# Substitutions in a minibinder against 4-oxalmesaconate hydratase

The target was a bacterial 4-oxalmesaconate hydratase.

Target sequence: MSEQKCIMVVGAHAADAEIMAGAAVLKHVEAGWRAVLVHLTLGEKGHPRMPPEEYAKVKREEAHAAARALGAECVILPYLDGELPVSEEVQWAIADLIRQYRPTVLITHWKGSIHRDHRNTNLNVMESLFFARLGTFKRAHPAHGPTKVYYAENWEDPIEFKPEIYLDVTDVFDRYLEAIRCYALFRGEVVSFPYEQWYRGASELRGAEAGVPRAVALMLPEGLRRRSVNLLDELSW

Starting binder sequence: SSRYAKIPLRYYQERLRELAVRLVRRMIENGVSLEAIRKFVEQYLELDRQISEAIENGDSEKGFDLIYEAIKLITKVLPVVRR

Predicted structure:
């Protein structure tokens, strides 16, 4: 009997993981995988009218509700919106979760972002994957790896984002929307960005590129595109 | 911030431009009427102009609404491109 596979999504702010990868989560949970959402911050400074301490309580409740709707576990780390450092402390906090949950696949932000916390999330996660594999560092859980990493598409993470993998999400898209509507942010009650309209459109755009009704795009780590040839005419294109 | 929204808006505008060109090529290859192609191109170029204007004016909300409209315009003809 093989070990149950796990998909982990690491997002900078509560809602990011669900928005960018919730459809991928649904597909893998339907395939019998365990799913874990990791929120590094609650995004608690993102409300124009509500103080951060109060909005944090709302976001925590919304995060747990969204995870239940996706069939995923929810982990919230104690870092603060806008103040996420790139540090060994953050990297070990994430690495310990990777060791605990033993993900086969991990999805996180692309680093080409207009948002500093998204860039810092990518930087922390990439080091965390390395730390998770270092058996010489004794932690509460045994070392774990390799983990297959993908970068998700997020409207704030577009700089040099290259859609290299298309995941057909047509059959789960309505349930995905229902799950992320757990967030007032997504329902349009917090900011003017039209989250639902945009992610409907984005799934259609990527679907058009992929030849299916709705897709989400993922990017691969750069090293996977390397090829060895002896002469340049060996490649067909 | 509206300052940073220009970067995502430009990224998706460029992706739509690339897709629209590919769509027109496929429409020609599949024998779609010149009238239908011209109508699509005119509608798309007007949306693209408005997206550029929204970016220039810093009107991020309008910019994303227009991106969505352009996506819907393109997806209306997807069966022609796929076949």
């Amino acid at each position: 009997m093989s070990e149950q596979k796990c998909i982990m999504v690491v997002g900078a702010h509560a809602a990011d993981a669900e928005i960018m990868a919730g459809a991928a989560v649904l597909k893998h949970v339907e395939a019998g995988w365990r799913a874990v959402l990791v929120h590094l911050t609650l995004g608690e400074k993102g409300h124009p009218r509500m103080p951060p301490e109060e909005y944090a309580k709302v976001k925590r409740e919304e995060a747990h509700a969204a995870a239940r709707a996706l069939g995923a576990e929810c982990v919230i780390l104690p870092y603060l919106d806008g103040e996420l450092p790139v540090s060994e402390e953050v990297q070990w906090a994430i690495a310990d979760l990777i060791r605990q949950y033993r993900p086969t696949v991990l999805i996180t932000h692309w680093k080409g972002s207009i948002h500093r916390d998204h860039r810092n999330t990518n930087l922390n996660v990439m080091e965390s994957l390395f730390f998770a594999r270092l058996g010489t560092f004794k932690r509460a859980h045994p070392a774990h790896g390799p983990t297959k990493v993908y970068y998700a598409e997020n409207w704030e993470d577009p700089i040099e984002f290259k859609p290299e993998i298309y995941l057909d999400v047509t059959d789960v898209f309505d349930r995905y929307l229902e799950a992320i509507r757990c967030y007032a942010l997504f329902r349009g009650e917090v900011v003017s960005f039209p989250y639902e309209q945009w992610y409907r459109g984005a799934s259609e755009l990527r679907g058009a590129e992929a030849g299916v009704p709705r897709a989400v795009a993922l990017m691969l780590p750069e090293g996977l595109r390397r090829r060895s040839v002896n002469l340049l005419d060996e490649l067909s294109w | 911030s509206s300052r940073y929204a220009k970067i995502p808006l430009r990224y998706y505008q460029e992706r739509l431009r690339e897709l629209a060109v590919r769509l027109v090529r496929r429409m020609i290859e599949n024998g779609v009427s010149l009238e239908a192609i011209r109508k699509f191109v005119e509608q798309y170029l007007e949306l693209d102009r408005q997206i550029s204007e929204a970016i220039e004016n810093g009107d991020s909300e309008k910019g994303f609404d227009l991106i969505y409209e352009a996506i819907k315009l393109i997806t209306k003809v997807l069966p022609v491109v796929r076949r």

All structures and changes in binding described here were predicted by computer, and none was measured experimentally.

## I74L + L78H

The variant I74L + L78H was a better predicted binder than the starting design and became the incumbent. Both positions lay on binder helix 3. Position 74 had no stable target contact with either side chain, and H78 rested against target A208 as L78 had. These contacts explained neither the gain nor which substitution produced it.

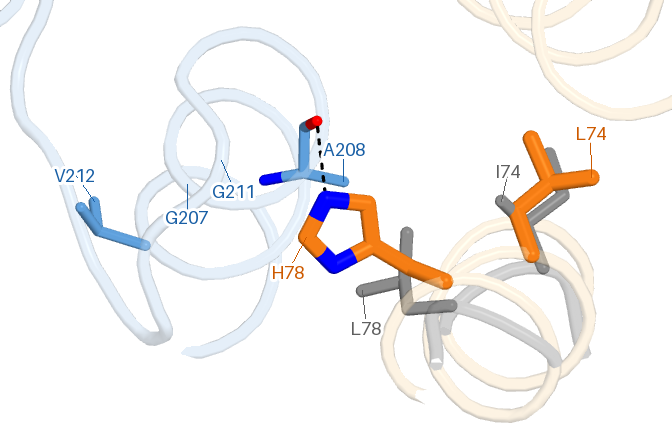
L78H and I74L near target G207, A208, G211 and V212, with old side chains in gray, new ones in orange and target residues in blue. Here and below, any dashes link polar atoms that lie close in one sampled model; some don't hold up in repeat predictions, and the text doesn't count them.

## R22M

Predicted affinity was lower with R22M, which was not kept. On binder helix 1, R22 had lain against target E209 and hydrogen-bonded to its backbone, whereas M22 made no lasting contact. Methionine has no side-chain hydrogen-bond donor and no positive charge, which probably accounted for the decline.

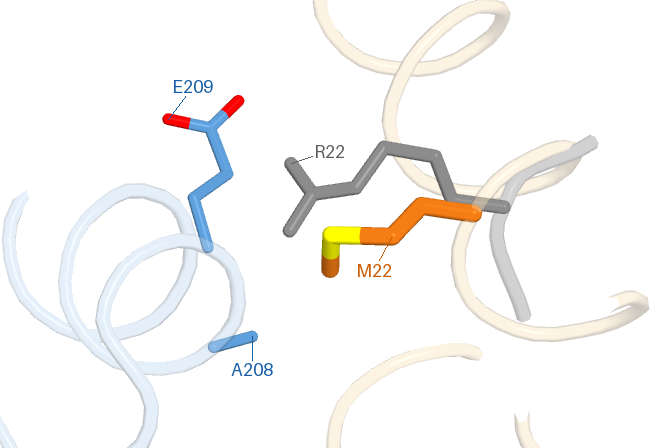
R22M beside target A208 and E209.

## P8S + Y11F + Y68F

P8S + Y11F + Y68F was predicted to be severely damaging, and no reliable complex was obtained. In the incumbent, P8 had nestled against target I114, W155 and P158. Binder Y11 had contacted target P158 and F161 and hydrogen-bonded to R206 and the F161 backbone, while binder Y68 lay against target Q197 and G201. The variant removed a proline ring and both hydroxyls together, so the cause could not be singled out.

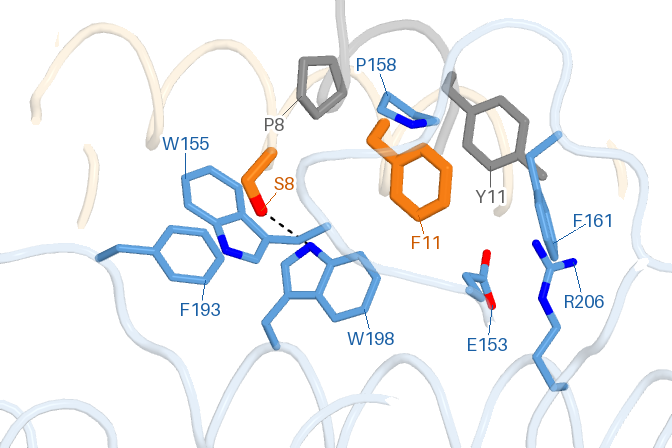
Y11F and P8S with target E153, W155, P158, F161, F193, W198 and R206.

## R15W

R15W scored far below the incumbent and could not be placed on the target with confidence. On binder helix 1, R15 had only grazed target R206 and E209, so lost contacts explained little. A bulky, rigid indole may have fitted poorly beside these charged residues.

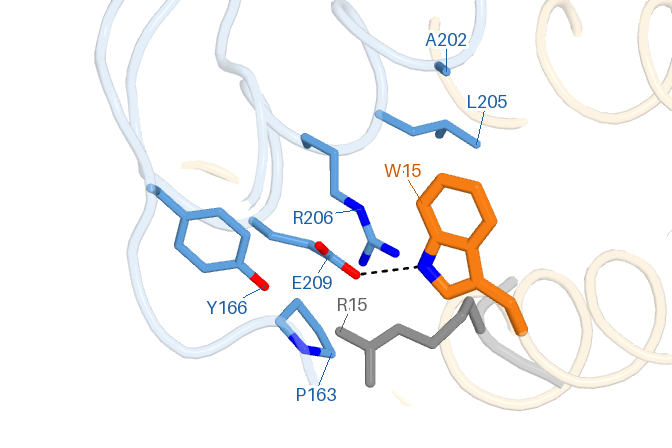
R15W among target P163, Y166, A202, L205, R206 and E209.

## P8A + E61K

By the model, P8A + E61K was much less likely to bind, and its position on the target was uncertain. Alanine offered less surface than binder P8 to target I114, W155 and P158. On binder helix 3, E61K reversed the charge of a residue that had hydrogen-bonded to target S192. Either change could have been responsible.

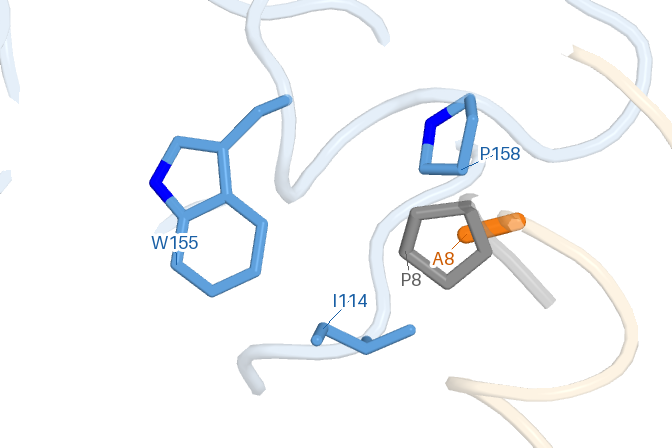
P8A facing target I114, W155 and P158.

## L16V

L16V was predicted to be advantageous and was carried forward. This helix 1 position made only marginal contact with target L205, both before and after. The smaller, branched valine may have altered packing within the binder, but the interface contacts gave no explanation.

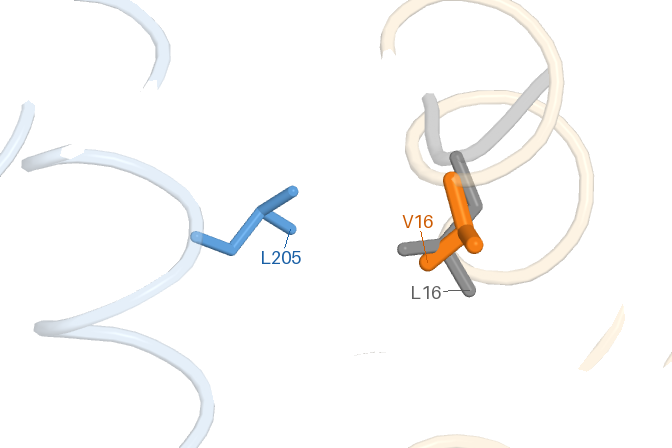
L16V next to target L205.

## Y12M + V80E

Y12M + V80E was a far poorer predicted binder. On binder helix 1, Y12 had hydrogen-bonded to target E153 and packed against E153 and W198. M12 contacted target W198 and A202 but lost E153. On helix 3, E80 lost the contact that V80 had made with target G211.

The binder also shifted. Its Y11 took over the bond to E153 and lay against E153 and W198, while its I7 left target I159 and its P8 left I114 and P158. The missing Y12 hydroxyl was a plausible cause, although V80E could have contributed.

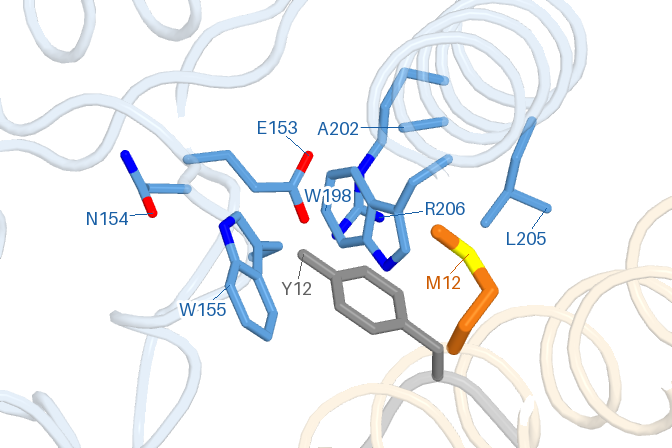
Y12M with target E153, N154, W155, W198, A202, L205 and R206.

## V80F

V80F was predicted to be tolerated, scoring about level with the incumbent, and was not adopted. Like E80, F80 made no persistent contact with target G211. That contact therefore appeared dispensable, which pointed toward Y12M as the more harmful part of the preceding variant.

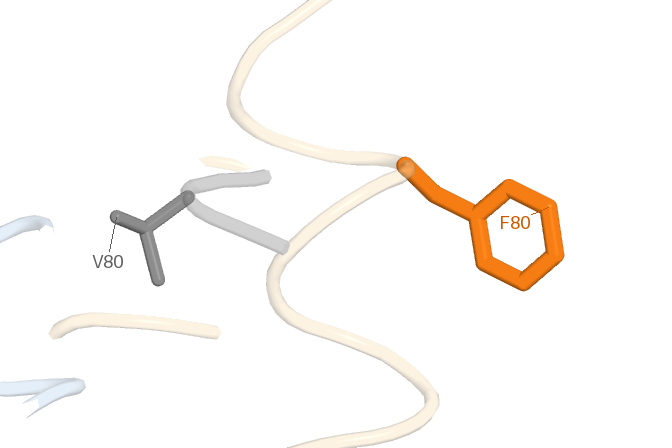
V80F, with the old binder laid onto the new pose and no target residue near enough to draw.

## Y12H + E61R + D65H

Predicted affinity was far lower for Y12H + E61R + D65H, which yielded no dependable binding arrangement. Histidine is shorter than tyrosine and may not have reached target E153 from binder position 12. The helix 3 substitutions removed the acidic E61, which had touched target S192, and D65, which had hydrogen-bonded to target Q197. Their separate effects were unresolved.

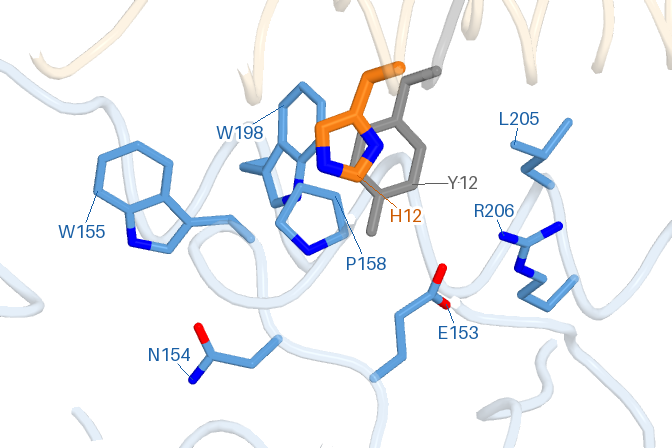
Y12H with target E153, N154, W155, P158, W198, L205 and R206.

## Y68L

Y68L scored above the incumbent and replaced it. On binder helix 3, tyrosine had lain against target Q197 and G201, whereas leucine contacted Q197 and W198. A compact aliphatic side chain apparently suited the nonpolar indole of W198. Elsewhere, binder R22 re-formed its hydrogen bond to the target E209 backbone. Binder D65 lost its bond to target Q197, suggesting that this bond was not essential.

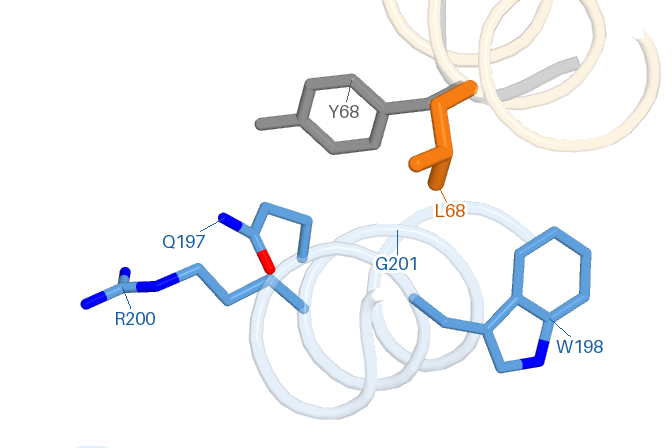
Y68L beside target Q197, W198, R200 and G201.

## R10E

R10E left predicted affinity essentially unchanged and was not retained. Neither side chain at this helix 1 position engaged the target consistently, which probably explained why even a charge reversal was tolerated.

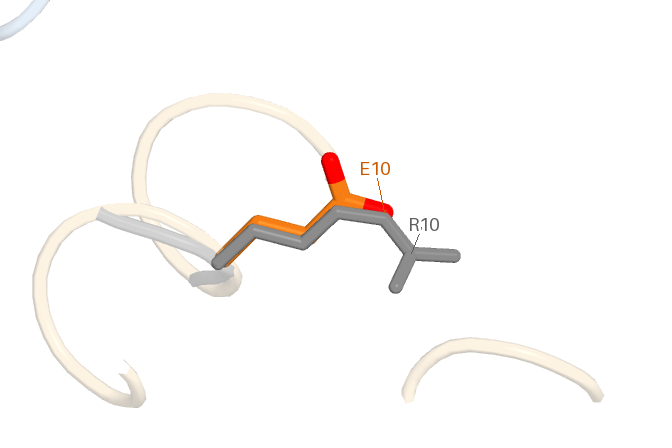
R10E, with no target residue within drawing range.

## R15K

R15K was a much poorer predicted binder, with no well-defined placement on the target. Binder R15 had only brushed target L205, R206 and E209, and these light contacts did not explain so large a loss. Together with R15W, the result showed that the position was sensitive and that positive charge alone was insufficient.

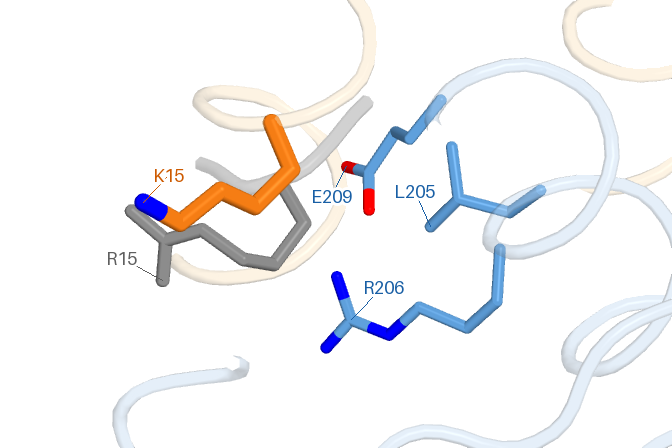
R15K near target L205, R206 and E209.

## L19V

The model rated L19V far less likely to bind and did not settle on a credible complex. On binder helix 1, L19 had packed against target A208. Valine is shorter and less favorable in helices, so it may have failed to reach the target or disturbed the binder. The same exchange had helped at position 16, where target contact was marginal.

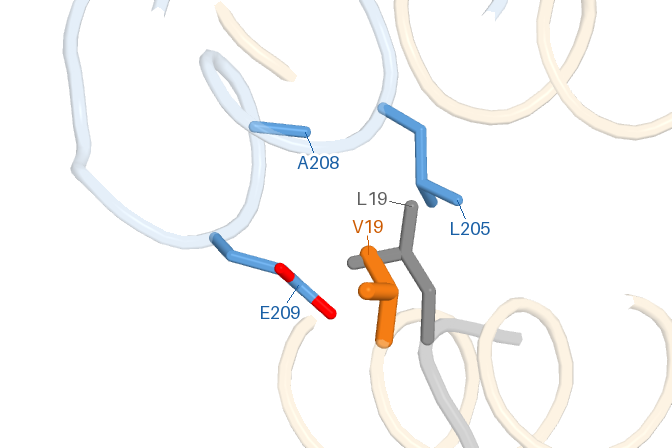
L19V facing target L205, A208 and E209.

## P8V + I67F + R82F

P8V + I67F + R82F scored far below the incumbent. Binder V8 kept the contact with target W155 but lost I114 and P158. On helix 3, F67 touched target W198 as I67 had, and position 82 had no stable contact before or after. Binder Y11 also stopped packing against target F161, and binder L68 left W198. Poorer fit at position 8 or crowding by F67 could have been the cause. Every variant lacking P8 had fared very poorly, though each carried other substitutions.

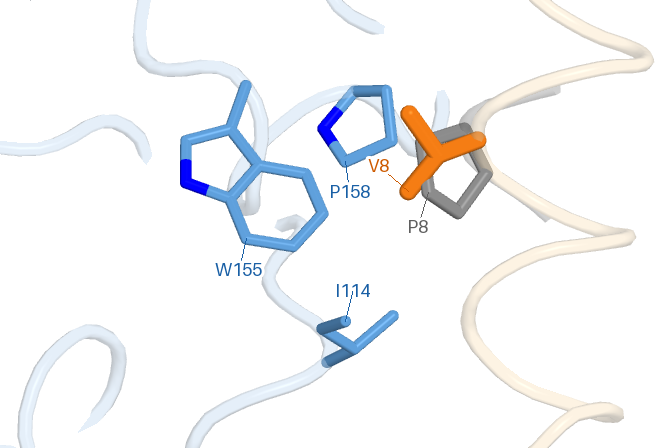
P8V against target I114, W155 and P158.

## Y11S

Y11S was predicted to be highly damaging, leaving the binding mode uncertain. Binder Y11 had rested on target P158 and F161 while hydrogen-bonding to R206 and the F161 backbone. Serine kept a hydroxyl, but presumably lacked both the reach for those bonds and the surface for packing.

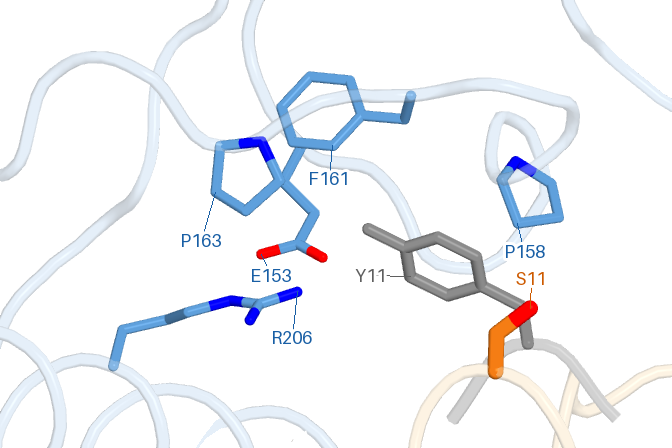
Y11S with target E153, P158, F161, P163 and R206.

## Y12F

Predicted affinity fell sharply with Y12F, which removed only a hydroxyl. Binder F12 packed against target W155 and W198 but could not hydrogen-bond to E153. Binder Y11 bonded to E153 instead, as in the Y12M variant, and gave up the target F161 backbone. Binder R15 came close to the like-charged target R206, and binder L19 gained contact with target L205. The Y12 hydroxyl thus appeared to keep helix 1 properly seated, consistent with the methionine and histidine variants.

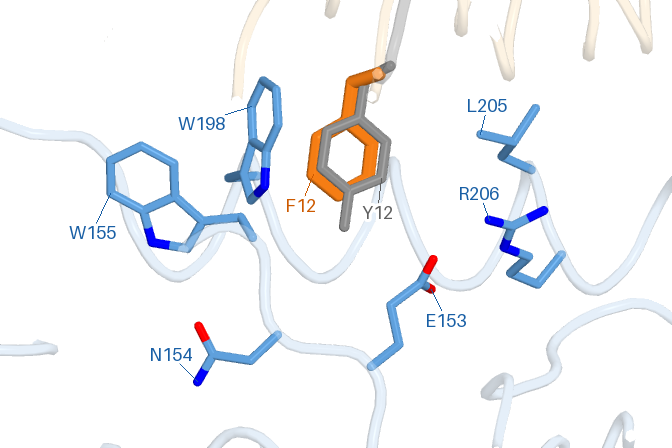
Y12F with target E153, N154, W155, W198, L205 and R206.

## Y11N

Y11N was a far poorer predicted binder and produced no trustworthy complex. Asparagine can form hydrogen bonds but, like serine, is short and not aromatic. Binder position 11 seemed to need both a ring against target P158 and F161 and a polar tip reaching R206 and the F161 backbone.

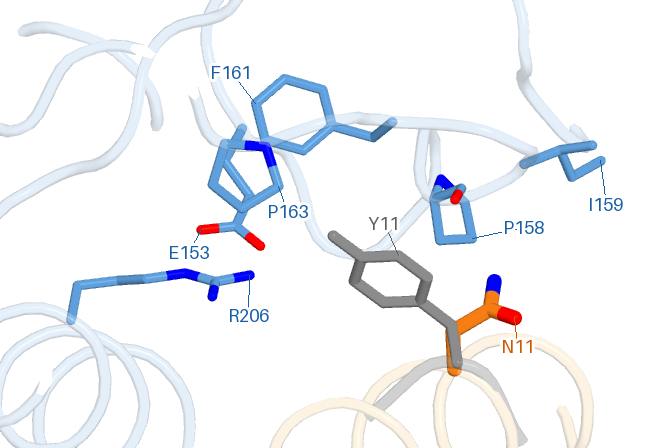
Y11N with target E153, P158, I159, F161, P163 and R206.

## Y4Q + R15Q + L45N

Predicted affinity was higher with Y4Q + R15Q + L45N, which became the incumbent. Binder Q4 touched target I114 as Y4 had, and position 45 on helix 2 had no stable target contact in either form. Binder Q15 hydrogen-bonded to target R206, which R15 had only skimmed. A neutral amide can accept a hydrogen bond from arginine, unlike the side chains of arginine, lysine or tryptophan.

On helix 3, binder K72 regained the salt bridge to target E204 seen in the starting design, and binder H78 packed against target A208 and bonded to its backbone. R15Q offered the clearest chemical rationale, but its contribution was not isolated.

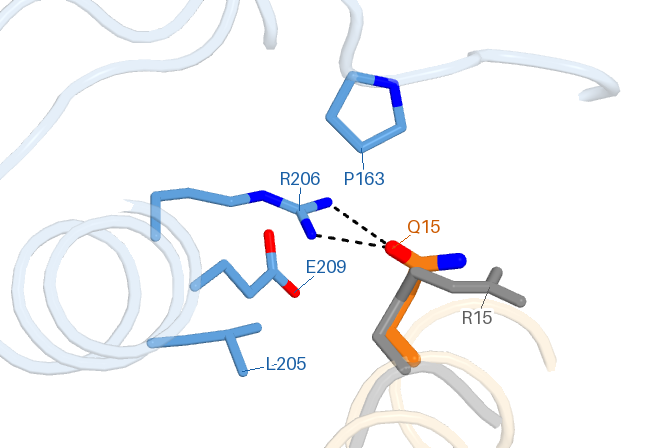
R15Q beside target P163, L205, R206 and E209.

## Final design and target preferences

The best design carried Y4Q + R15Q + L16V + L45N + Y68L + I74L + L78H. It was a far better predicted binder than the starting design, and its interface was modelled with confidence.

Final binder sequence: SSRQAKIPLRYYQEQVRELAVRLVRRMIENGVSLEAIRKFVEQYNELDRQISEAIENGDSEKGFDLILEAIKLLTKVHPVVRR

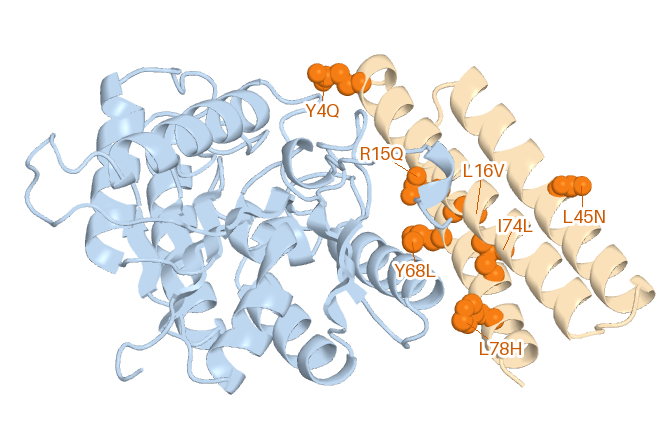
The final complex, with the target in pale blue, the binder in pale orange and side chains differing from the start as orange spheres.

On binder helix 1, the predictions most clearly favored two tyrosines: Y11 for target P158, F161 and R206, and Y12 for target E153 and W198. They also favored leucine at binder position 19 and arginine at 22, which bonded to the target E209 backbone. With less direct evidence, they favored proline at binder position 8 against target I114, W155 and P158, and glutamine at 15 opposite target R206.

On helix 3, the modelled interface centered on nonpolar side chains. Binder F64, I67 and L68 gathered around target W198, with leucine preferred to tyrosine at 68, and binder I71 covered target G201, E204 and L205. Further along, binder K72 paired with target E204 and binder H78 bonded to the target A208 backbone. F64, I71 and K72 were never varied, so their roles rested on the structures alone.

Binder positions 10 and 80 tolerated R10E and V80F. The predictions argued against shortening Y11 or L19, removing the Y12 hydroxyl, placing lysine or tryptophan at 15 or methionine at 22, and, more tentatively, replacing P8.